# Nanobody substitutions against a Lokiarchaeota protein

The target is the dinitrogenase iron-molybdenum cofactor biosynthesis domain-containing protein from Candidatus Lokiarchaeota archaeon.

Target sequence: MDIIAIPSHRKGGLNEIVYPKFGKCDSFTFITLDNNEITQVKVIENSAAEETRSRGTLAAKIVRNNRAEKLIVSKLGPNASMALNSLKIKTYRAPAGKILVKDLVALYLKGKLKITSSKDLIVDPDQE

Starting nanobody, numbered sequentially rather than by an antibody scheme: QVQLVESGGGMVQPGGSLRLSCAASGFTFSDYIMSWVRRAPGKGPEWVSSILGAGSATLYADSVKGRFTISRDNAKNTLYLQMNSLKPEDTALYYCAKEKITSPTKYDDWGQGTQVTVSS

Co-folded model of the target and the binder:
């Protein structure tokens, strides 16, 4: 059994668009996988999104508190990277461009996403 | 009822090209990842290529990368496979397959297949 977090637009879920920035997403969609099958989809509103400080750290705590050990994302801030590493959450690079949550999960299950150091996902050095 | 109808197969010499088509009906085509799967004589099914519902990403088996191009036209509910630089080992029955949304490595439905034969 495997739980993966994906930053999502609006109400999240399989049919919503993946949000590219970790800390500012509207929601996190949590996908439970068992034997290459989606067995549960759970959406949590990102209560960290409106914070001006510690946003990345708080978002990482939301991911940990929902028991996800993996995160698929395009962009992180430095604080998010440090928090994800401290919490032992593995990161995978999401492809560029617009993609649905269900399609990102399909790419993961097909072995097309590589585990990536969270430091390599930092694209805004300011504070996220 | 879901229907997947493949066409465009035939006989070609090595180095030749073919374009396969798959007409889809009975489901919302753009919601599904679509795949080409082939079965060579005496062998089990081999995944060839997949394309996401919106066409935003394409995936290829190593054996066909650089030679085959998958595409889709969601307005026409049609899946395509452009096959270039064909080799004898590409000889197979080629199937159009609809992937399960909750199990993307598995297929809900298959067509009857179209035969591709590559021989000199």
């Amino acid at each position: 059994m495997d739980i993966i977090a994906i930053p999502s637009h609006r109400k999240g879920g399989l049919n919503e668009i993946v949000y590219p920035k970790f800390g500012k997403c509207d929601s996190f969609t949590f996908i439970t996988l068992d034997n290459n099958e989606i067995t549960q989809v759970k959406v949590i509103e990102n209560s960290a999104a409106e914070e001006t400080r510690s946003r990345g750290t708080l978002a990482a705590k939301i991911v940990r508190n929902n028991r996800a050990e993996k995160l698929i994302v395009s962009k992180l801030g430095p604080n998010a990277s440090m928090a994800l590493n401290s919490l032992k959450i593995k990161t995978y690079r999401a492809p560029a461009g617009k993609i649905l949550v269900k399609d990102l999960v399909a790419l993961y299950l097909k072995g097309k996403l590589k585990i990536t150091s969270s430091k390599d996902l930092i694209v805004d050095p300011d504070q996220e | 009822q879901v229907q997947l109808v493949e066409s465009g197969g035939g006989m070609v010499q090595p180095g030749g090209s073919l374009r396969l088509s798959c007409a889809a009906s009975g489901f919302t085509f753009s919601d599904y990842i679509m795949s080409w799967v082939r079965r060579a004589p005496g062998k089990g099914p081999e995944w060839v290529s997949s394309i996401l519902g919106a066409g935003s990403a394409t995936l290829y088996a190593d054996s066909v990368k650089g030679r085959f191009t998958i595409s889709r036209d969601n307005a026409k509910n049609t899946l395509y496979l452009q096959m270039n630089s064909l080799k004898p080992e590409d000889t197979a029955l080629y199937y159009c397959a609809k992937e399960k949304i909750t199990s993307p490595t598995k297929y809900d439905d298959w067509g009857q297949g179209t035969q591709v034969t590559v021989s000199s």

All structures and binding outcomes here are computed predictions, and none has been measured.

## Round 1: D31E/E99D

In the binder, Asp31 of CDR1 makes a backbone hydrogen bond to target Lys102, and Glu99 of CDR3 forms a salt bridge with target Lys110. Is D31E/E99D a gain, a loss, or a wash?

Prediction: A loss, so the starting design remains the incumbent. The variant cannot be placed reliably on the target. Both charges are preserved, which suggests that side-chain length matters, though neither substitution is isolated here.

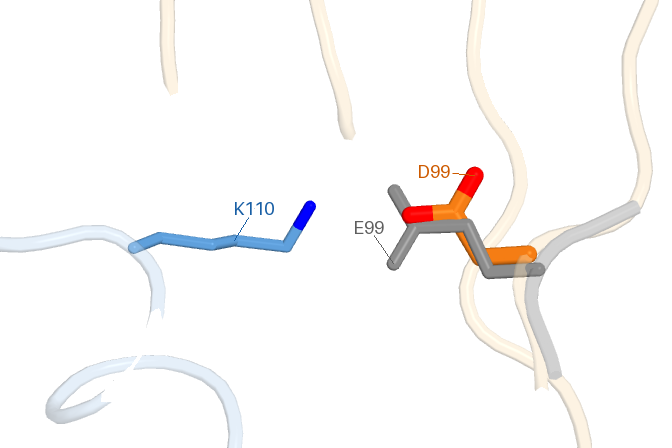
E99D beside target Lys110, with the variant laid onto the earlier pose (old side chain gray, new one orange, target residues blue). These views use one predicted model apiece and draw its polar contacts as dashes; some don't hold up in repeat predictions, and the text doesn't count them.

## Round 2: G53S

Binder Gly53, in CDR2, only grazes target Asp103. Does G53S leave affinity unchanged?

Prediction: No, predicted affinity increases, and G53S is carried forward. Ser53 hydrogen-bonds to Asp103, so the gain probably comes from offering this helix carboxylate a small hydroxyl donor.

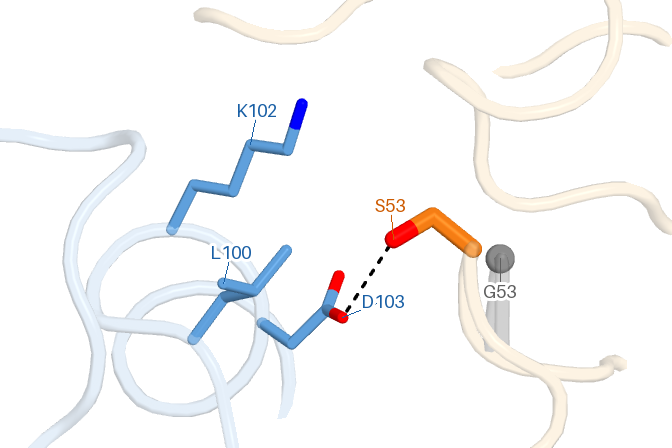
G53S with target Leu100, Lys102 and Asp103.

## Round 3: E99D

Binder Glu99 still pairs with target Lys110. Up, down, or flat: binding after E99D alone?

Prediction: Modelled binding is sharply down, and the incumbent stays. No dependable binding pose emerges. Aspartate is one methylene shorter than glutamate and may be unable to reach the lysine.

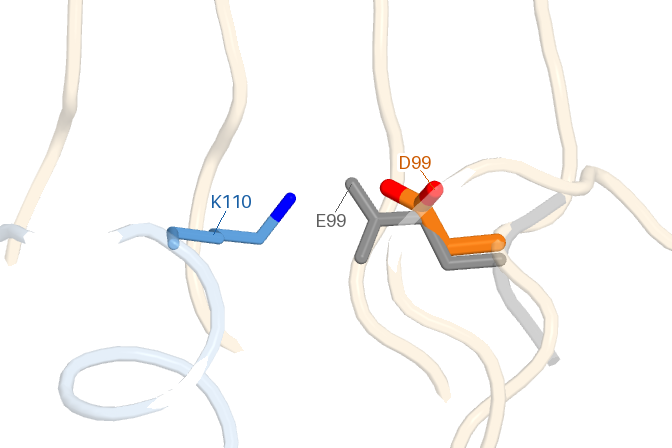
E99D and target Lys110, with the variant laid onto the earlier pose.

## Round 4: A54G

Binder Ala54, in CDR2, makes only faint contact with target Asp103. With A54G, does the binder become less sticky toward the target?

Prediction: No, it is expected to become stickier, and this variant is the new incumbent. Gly54 makes a backbone hydrogen bond to Asp103, which the added flexibility may make easier to form.

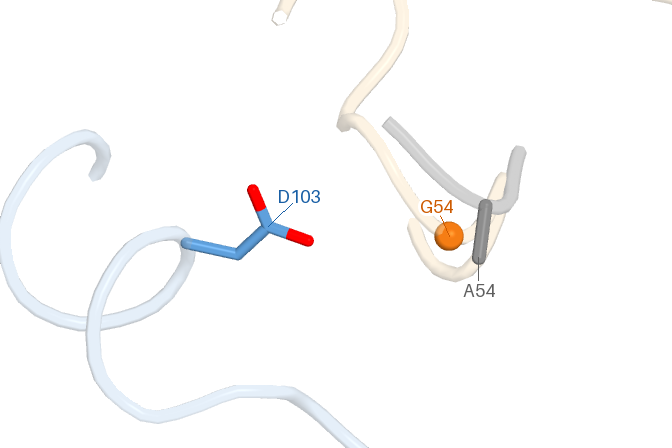
A54G beside target Asp103.

## Round 5: S56N

Binder Ser56, in CDR2, brushes target loop residues Lys98 and Ile99. A quick check on S56N: gain, loss, or wash?

Prediction: A loss, so Ser56 stays. Asn56 gains a hydrogen bond to the backbone of Lys98, and the contacts therefore do not explain the decline.

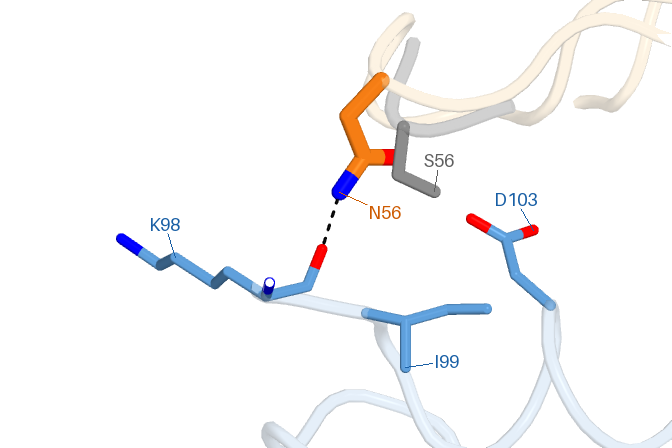
S56N with target Lys98, Ile99 and Asp103.

## Round 6: G54A/T105G

Binder Gly54 bonds through its backbone to target Asp103, while Thr105 in CDR3 rests against target Lys110. Does G54A/T105G leave affinity unchanged?

Prediction: No, computed affinity rises, and both substitutions enter the incumbent. Ala54 and Gly105 retain only marginal contact with those partners, so the contacts offer no explanation. Because G54A restores alanine, this design differs from the lower-ranked round 2 design only by T105G. That points to Gly105, which may let CDR3 settle more comfortably.

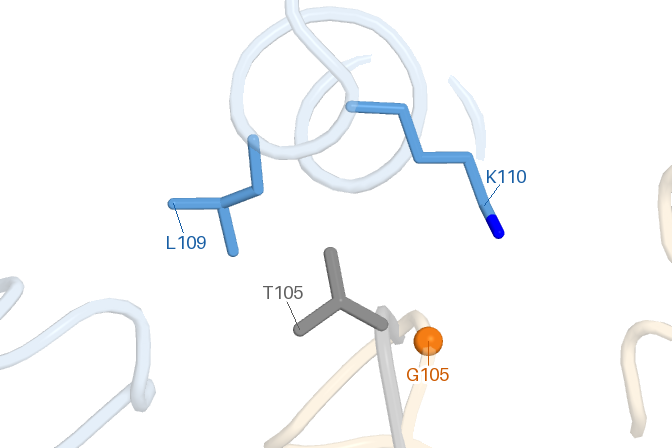
T105G with target Leu109 and Lys110.

## Round 7: S53A/L59Q

In CDR2, Ser53 hydrogen-bonds to target Asp103 through both backbone and side chain, and Leu59 lies against target Leu107, Lys110 and Lys112. Is binding up, down, or flat after S53A/L59Q?

Prediction: Predicted binding is far down, and the incumbent holds. The variant has no trustworthy pose. Removing a hydroxyl donor and making a hydrophobic contact polar could each hurt, but their effects cannot be separated.

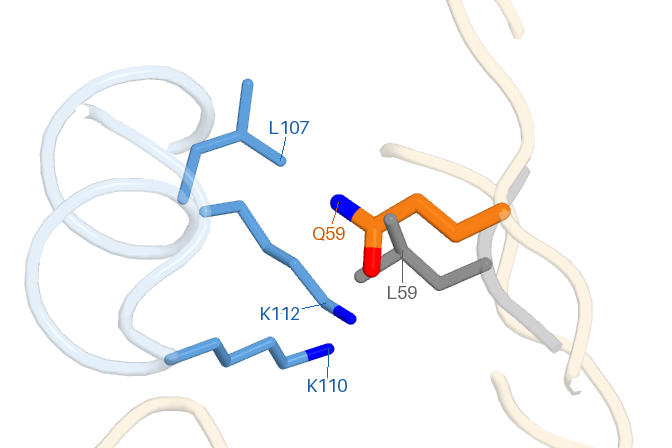
L59Q with target Leu107, Lys110 and Lys112.

## Round 8: I101Y/P104S

In CDR3, Ile101 lightly touches target Leu14 and Ile38, and Pro104 sits against target helix residues Ala106 and Leu109. Does I101Y/P104S make the binder less sticky?

Prediction: Yes, it is modelled as much less sticky, and neither substitution is kept. Tyr101 meets target Lys102, Asp103 and Ala106, hydrogen-bonding to Asp103, but Ser104 finds no lasting partner.

Binder Ile33, Trp47 and Leu52 gain packing. However, binder Asp31 loses a salt bridge to target Lys102, binder Leu59 leaves target Lys110, and binder Thr102 loses its backbone bond with target Ile38. The interface seems to rearrange, and either substitution could be responsible.

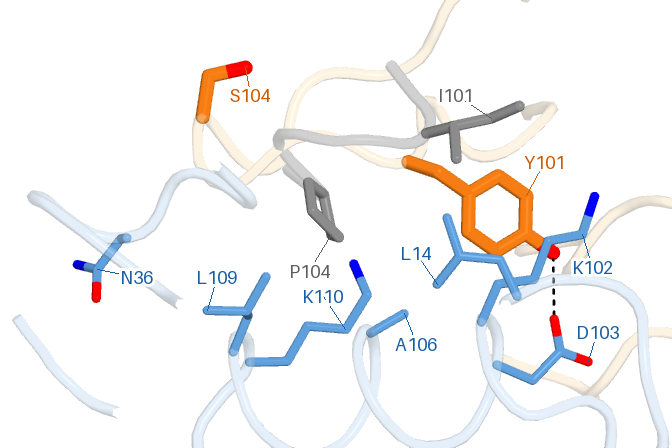
I101Y/P104S with target residues including Lys102, Asp103, Ala106 and Leu109.

## Round 9: S56P/S103N

Binder Ser56 skims target Lys98, Ile99 and Asp103, while Ser103 in CDR3 just reaches target Asn36 and Glu37. Is S56P/S103N a gain, a loss, or a wash?

Prediction: A loss, leaving the incumbent in place. Pro56 has no consistent target contact, and Asn103 leans on Glu37. Binder Ala54 gains packing with target Leu100 and a backbone bond to Asp103, but binder Asp31 loses its salt bridge to target Lys102. Proline may constrain CDR2 unfavorably, although Asn103 could also contribute.

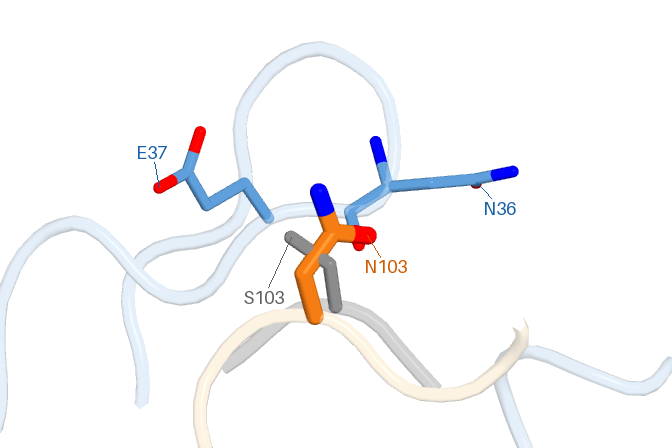
S103N with target Asn36 and Glu37.

## Round 10: A54F/A57I

In CDR2, Ala54 scarcely meets target Asp103, and Ala57 has no stable target contact. Does A54F/A57I leave affinity unchanged?

Prediction: No, predicted affinity increases, and both substitutions are carried forward. Phe54 nestles against target Ile17, Lys98, Ile99 and Leu100, while Ile57 reaches target Pro95 and Leu107. The larger hydrophobic side chains probably bury surface that alanine leaves exposed, though the credit belongs to the pair.

Elsewhere, binder Ile33 and Ile101 gain packing against target Asp103 and Lys102, respectively, and binder Ser103 hydrogen-bonds to target Glu37. Binder Asp31 gives up its salt bridge with Lys102, which therefore appears dispensable.

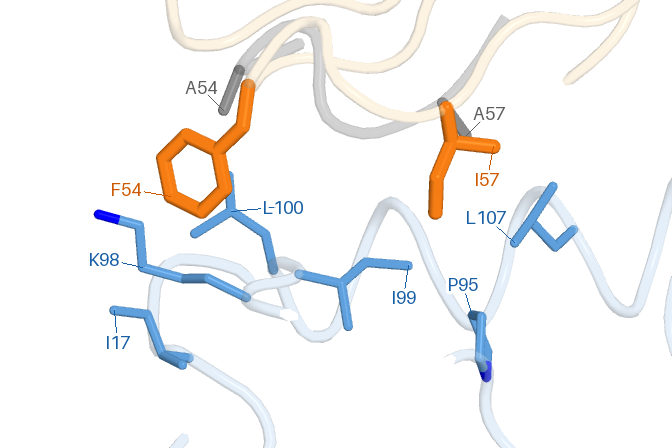
A54F/A57I with target Ile17, Pro95, Lys98, Ile99, Leu100 and Leu107.

## Round 11: S50F

Binder Ser50, in CDR2, has a glancing contact with target Lys110. Up, down, or flat: binding after S50F?

Prediction: Computed binding is down, so Ser50 stays. Phe50 presses against Lys110, but binder Leu59 loses its packing with target Leu107. The ring may crowd its neighbor out of a more useful hydrophobic contact.

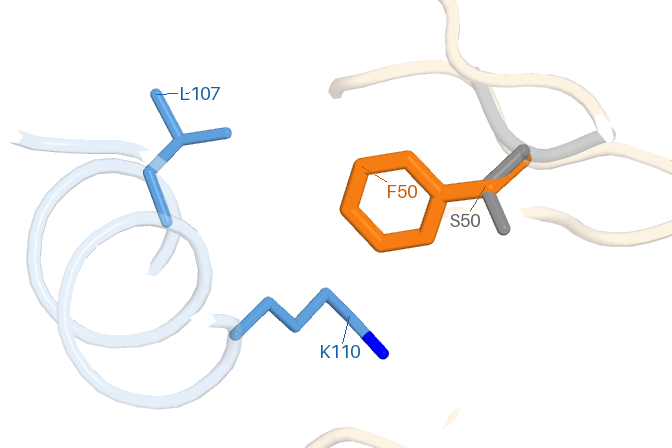
S50F with target Leu107 and Lys110.

## Round 12: P104R

Binder Pro104 fits against target Ala106 and Leu109. With P104R, does the binder become less sticky?

Prediction: Yes, it is expected to be far less sticky, and the incumbent stands. Arg104 trades that packing for a hydrogen bond to the backbone of Leu109. A long, charged side chain probably suits this nonpolar patch less well than proline's compact ring, which may also brace the loop.

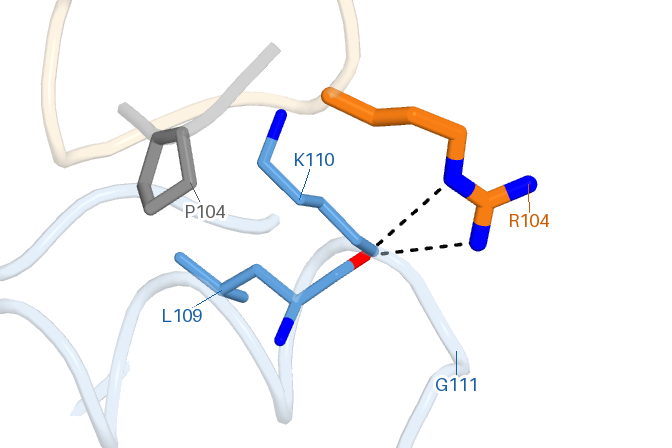
P104R with target Leu109, Lys110 and Gly111, the old binder laid onto the new pose.

## Round 13: S103K

Binder Ser103 hydrogen-bonds to Glu37 on a target strand. A quick check on S103K: gain, loss, or wash?

Prediction: Roughly a wash, so the incumbent keeps serine. Lys103 lies against Glu37, with no salt bridge evident despite their opposite charges. The new packing may about offset the lost hydrogen bond.

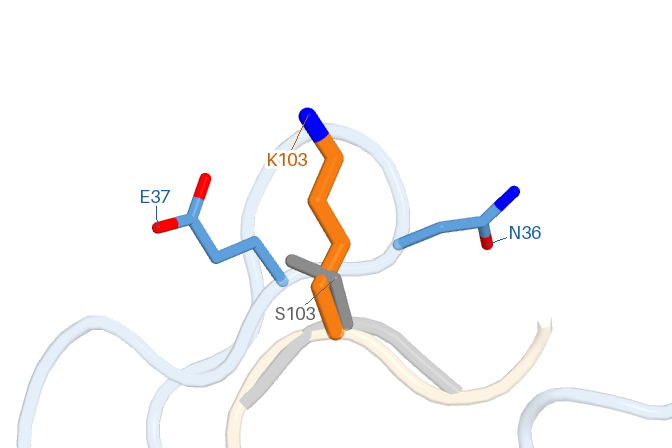
S103K with target Asn36 and Glu37.

## Round 14: L59Q/P104E

Binder Leu59 contacts target Leu107 and Lys112, and binder Pro104 contacts target Ala106 and Leu109. Does L59Q/P104E leave affinity unchanged?

Prediction: No, predicted affinity drops steeply, and the pair is discarded. No convincing bound arrangement is found. Both substitutions bring polar groups to largely nonpolar contacts, a plausible cause, but the share of each is unknown.

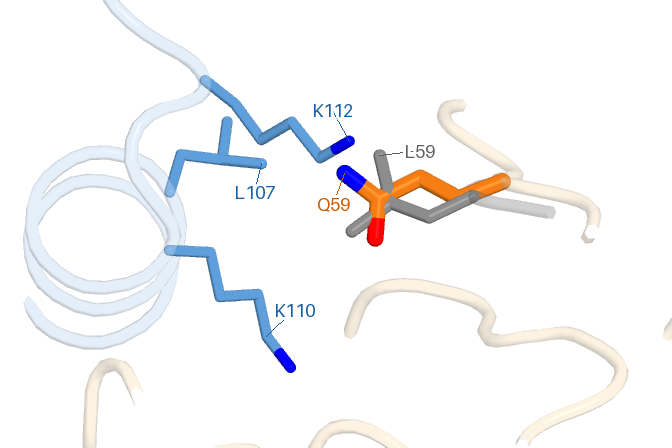
L59Q beside target Leu107, Lys110 and Lys112.

## Round 15: L52P

Binder Leu52, in CDR2, rests on target Asp103 and Leu107. Is binding up, down, or flat after L52P?

Prediction: Modelled binding is down by a wide margin, so Leu52 stays. Pro52 keeps the Asp103 contact but loses Leu107. Target Ile99 passes from binder Phe54 to binder Ile57, and binder Thr102 stops packing against target Ile38. Proline probably lacks the reach and shape that leucine supplies.

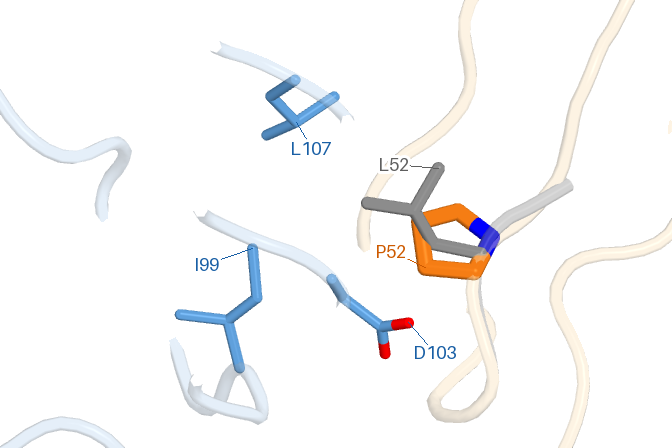
L52P with target Ile99, Asp103 and Leu107.

## Round 16: I57K/P104F

Binder Ile57 lies against target Pro95 and Leu107, and binder Pro104 against target Ala106 and Leu109. Does I57K/P104F make the binder less sticky?

Prediction: Yes, it is predicted to be much less sticky, and the incumbent is retained. Lys57 keeps only Leu107, while Phe104 adds target Ile38, Lys102 and Val105 to proline's partners. Binder Ser56 gains a hydrogen bond to the backbone of target Lys98.

Meanwhile, binder Thr102 loses its packing with target Ile38, and binder Ser103 its bond to target Glu37. The bulky ring may displace CDR3 from the target strand, but the charge at position 57 could also be costly.

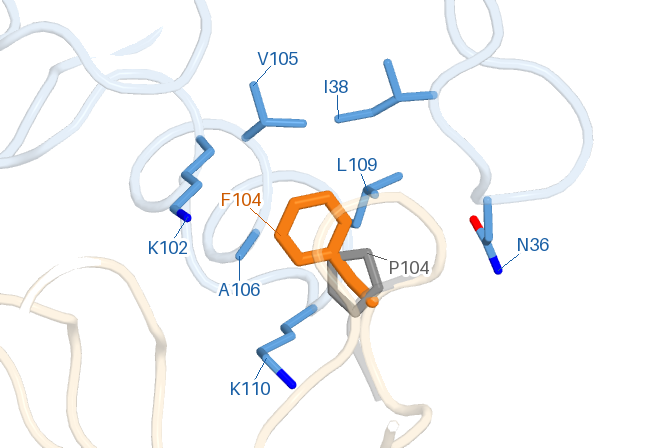
P104F with target residues including Ile38, Lys102, Val105, Ala106 and Leu109.

## Round 17: L52H

Binder Leu52 spans Asp103 and Leu107 on the target helix. Is L52H a gain, a loss, or a wash?

Prediction: A large loss, and the incumbent stays. His52 keeps both partners, while binder Ile57 shifts from target Pro95 to target Ile99. These modest changes hardly explain so large a decline. A flat, polar ring may fit less well than leucine's branched hydrocarbon.

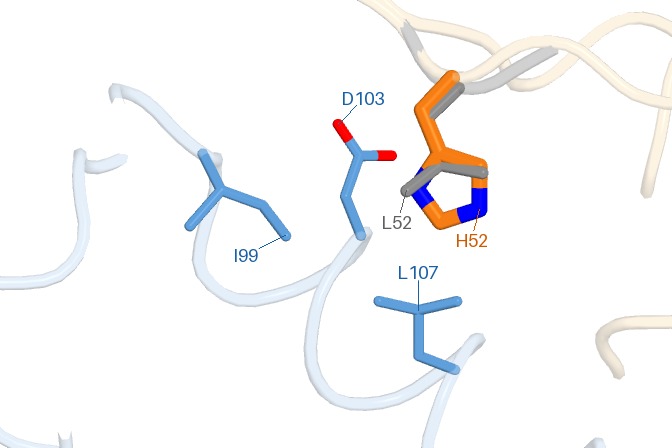
L52H with target Ile99, Asp103 and Leu107.

## What the predictions favor

The best design overall is the round 10 variant, carrying G53S/A54F/A57I/T105G. It ranks far above the start in predicted binding, and its interface is modelled with confidence.

Final sequence: QVQLVESGGGMVQPGGSLRLSCAASGFTFSDYIMSWVRRAPGKGPEWVSSILSFGSITLYADSVKGRFTISRDNAKNTLYLQMNSLKPEDTALYYCAKEKITSPGKYDDWGQGTQVTVSS

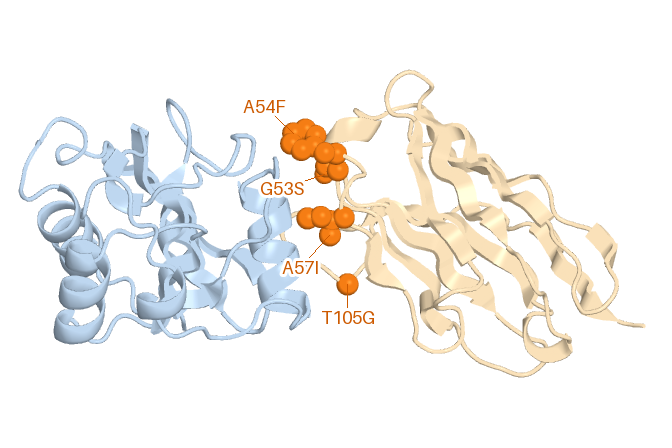
The whole final complex, with the target pale blue, the binder pale orange and the side chains that differ from the start as orange spheres.

In CDR2, the predictions favor a small hydrogen-bond donor, Ser53, facing target Asp103, with hydrophobic side chains around it. Binder Leu52, Ile57 and Leu59 gather on target Leu107, and binder Phe54 covers target Ile17 and the loop from Lys98 to Leu100. Support for Phe54, Ile57 and Leu59 comes only from paired substitutions.

In CDR3, they favor the full reach of Glu99 toward target Lys110, compact Pro104 against target Ala106 and Leu109, and glycine at 105. Binder Thr102 pairs backbone to backbone with target Ile38, while binder position 103 accepts serine or lysine.

They disfavor shortening binder Glu99, or placing phenylalanine at 50, proline or histidine at 52, or asparagine at 56. Every tested variant that replaces binder Leu59 or Pro104 fares much worse. Extra contacts do not guarantee better predicted binding, particularly when existing packing along the target helix or strand is lost.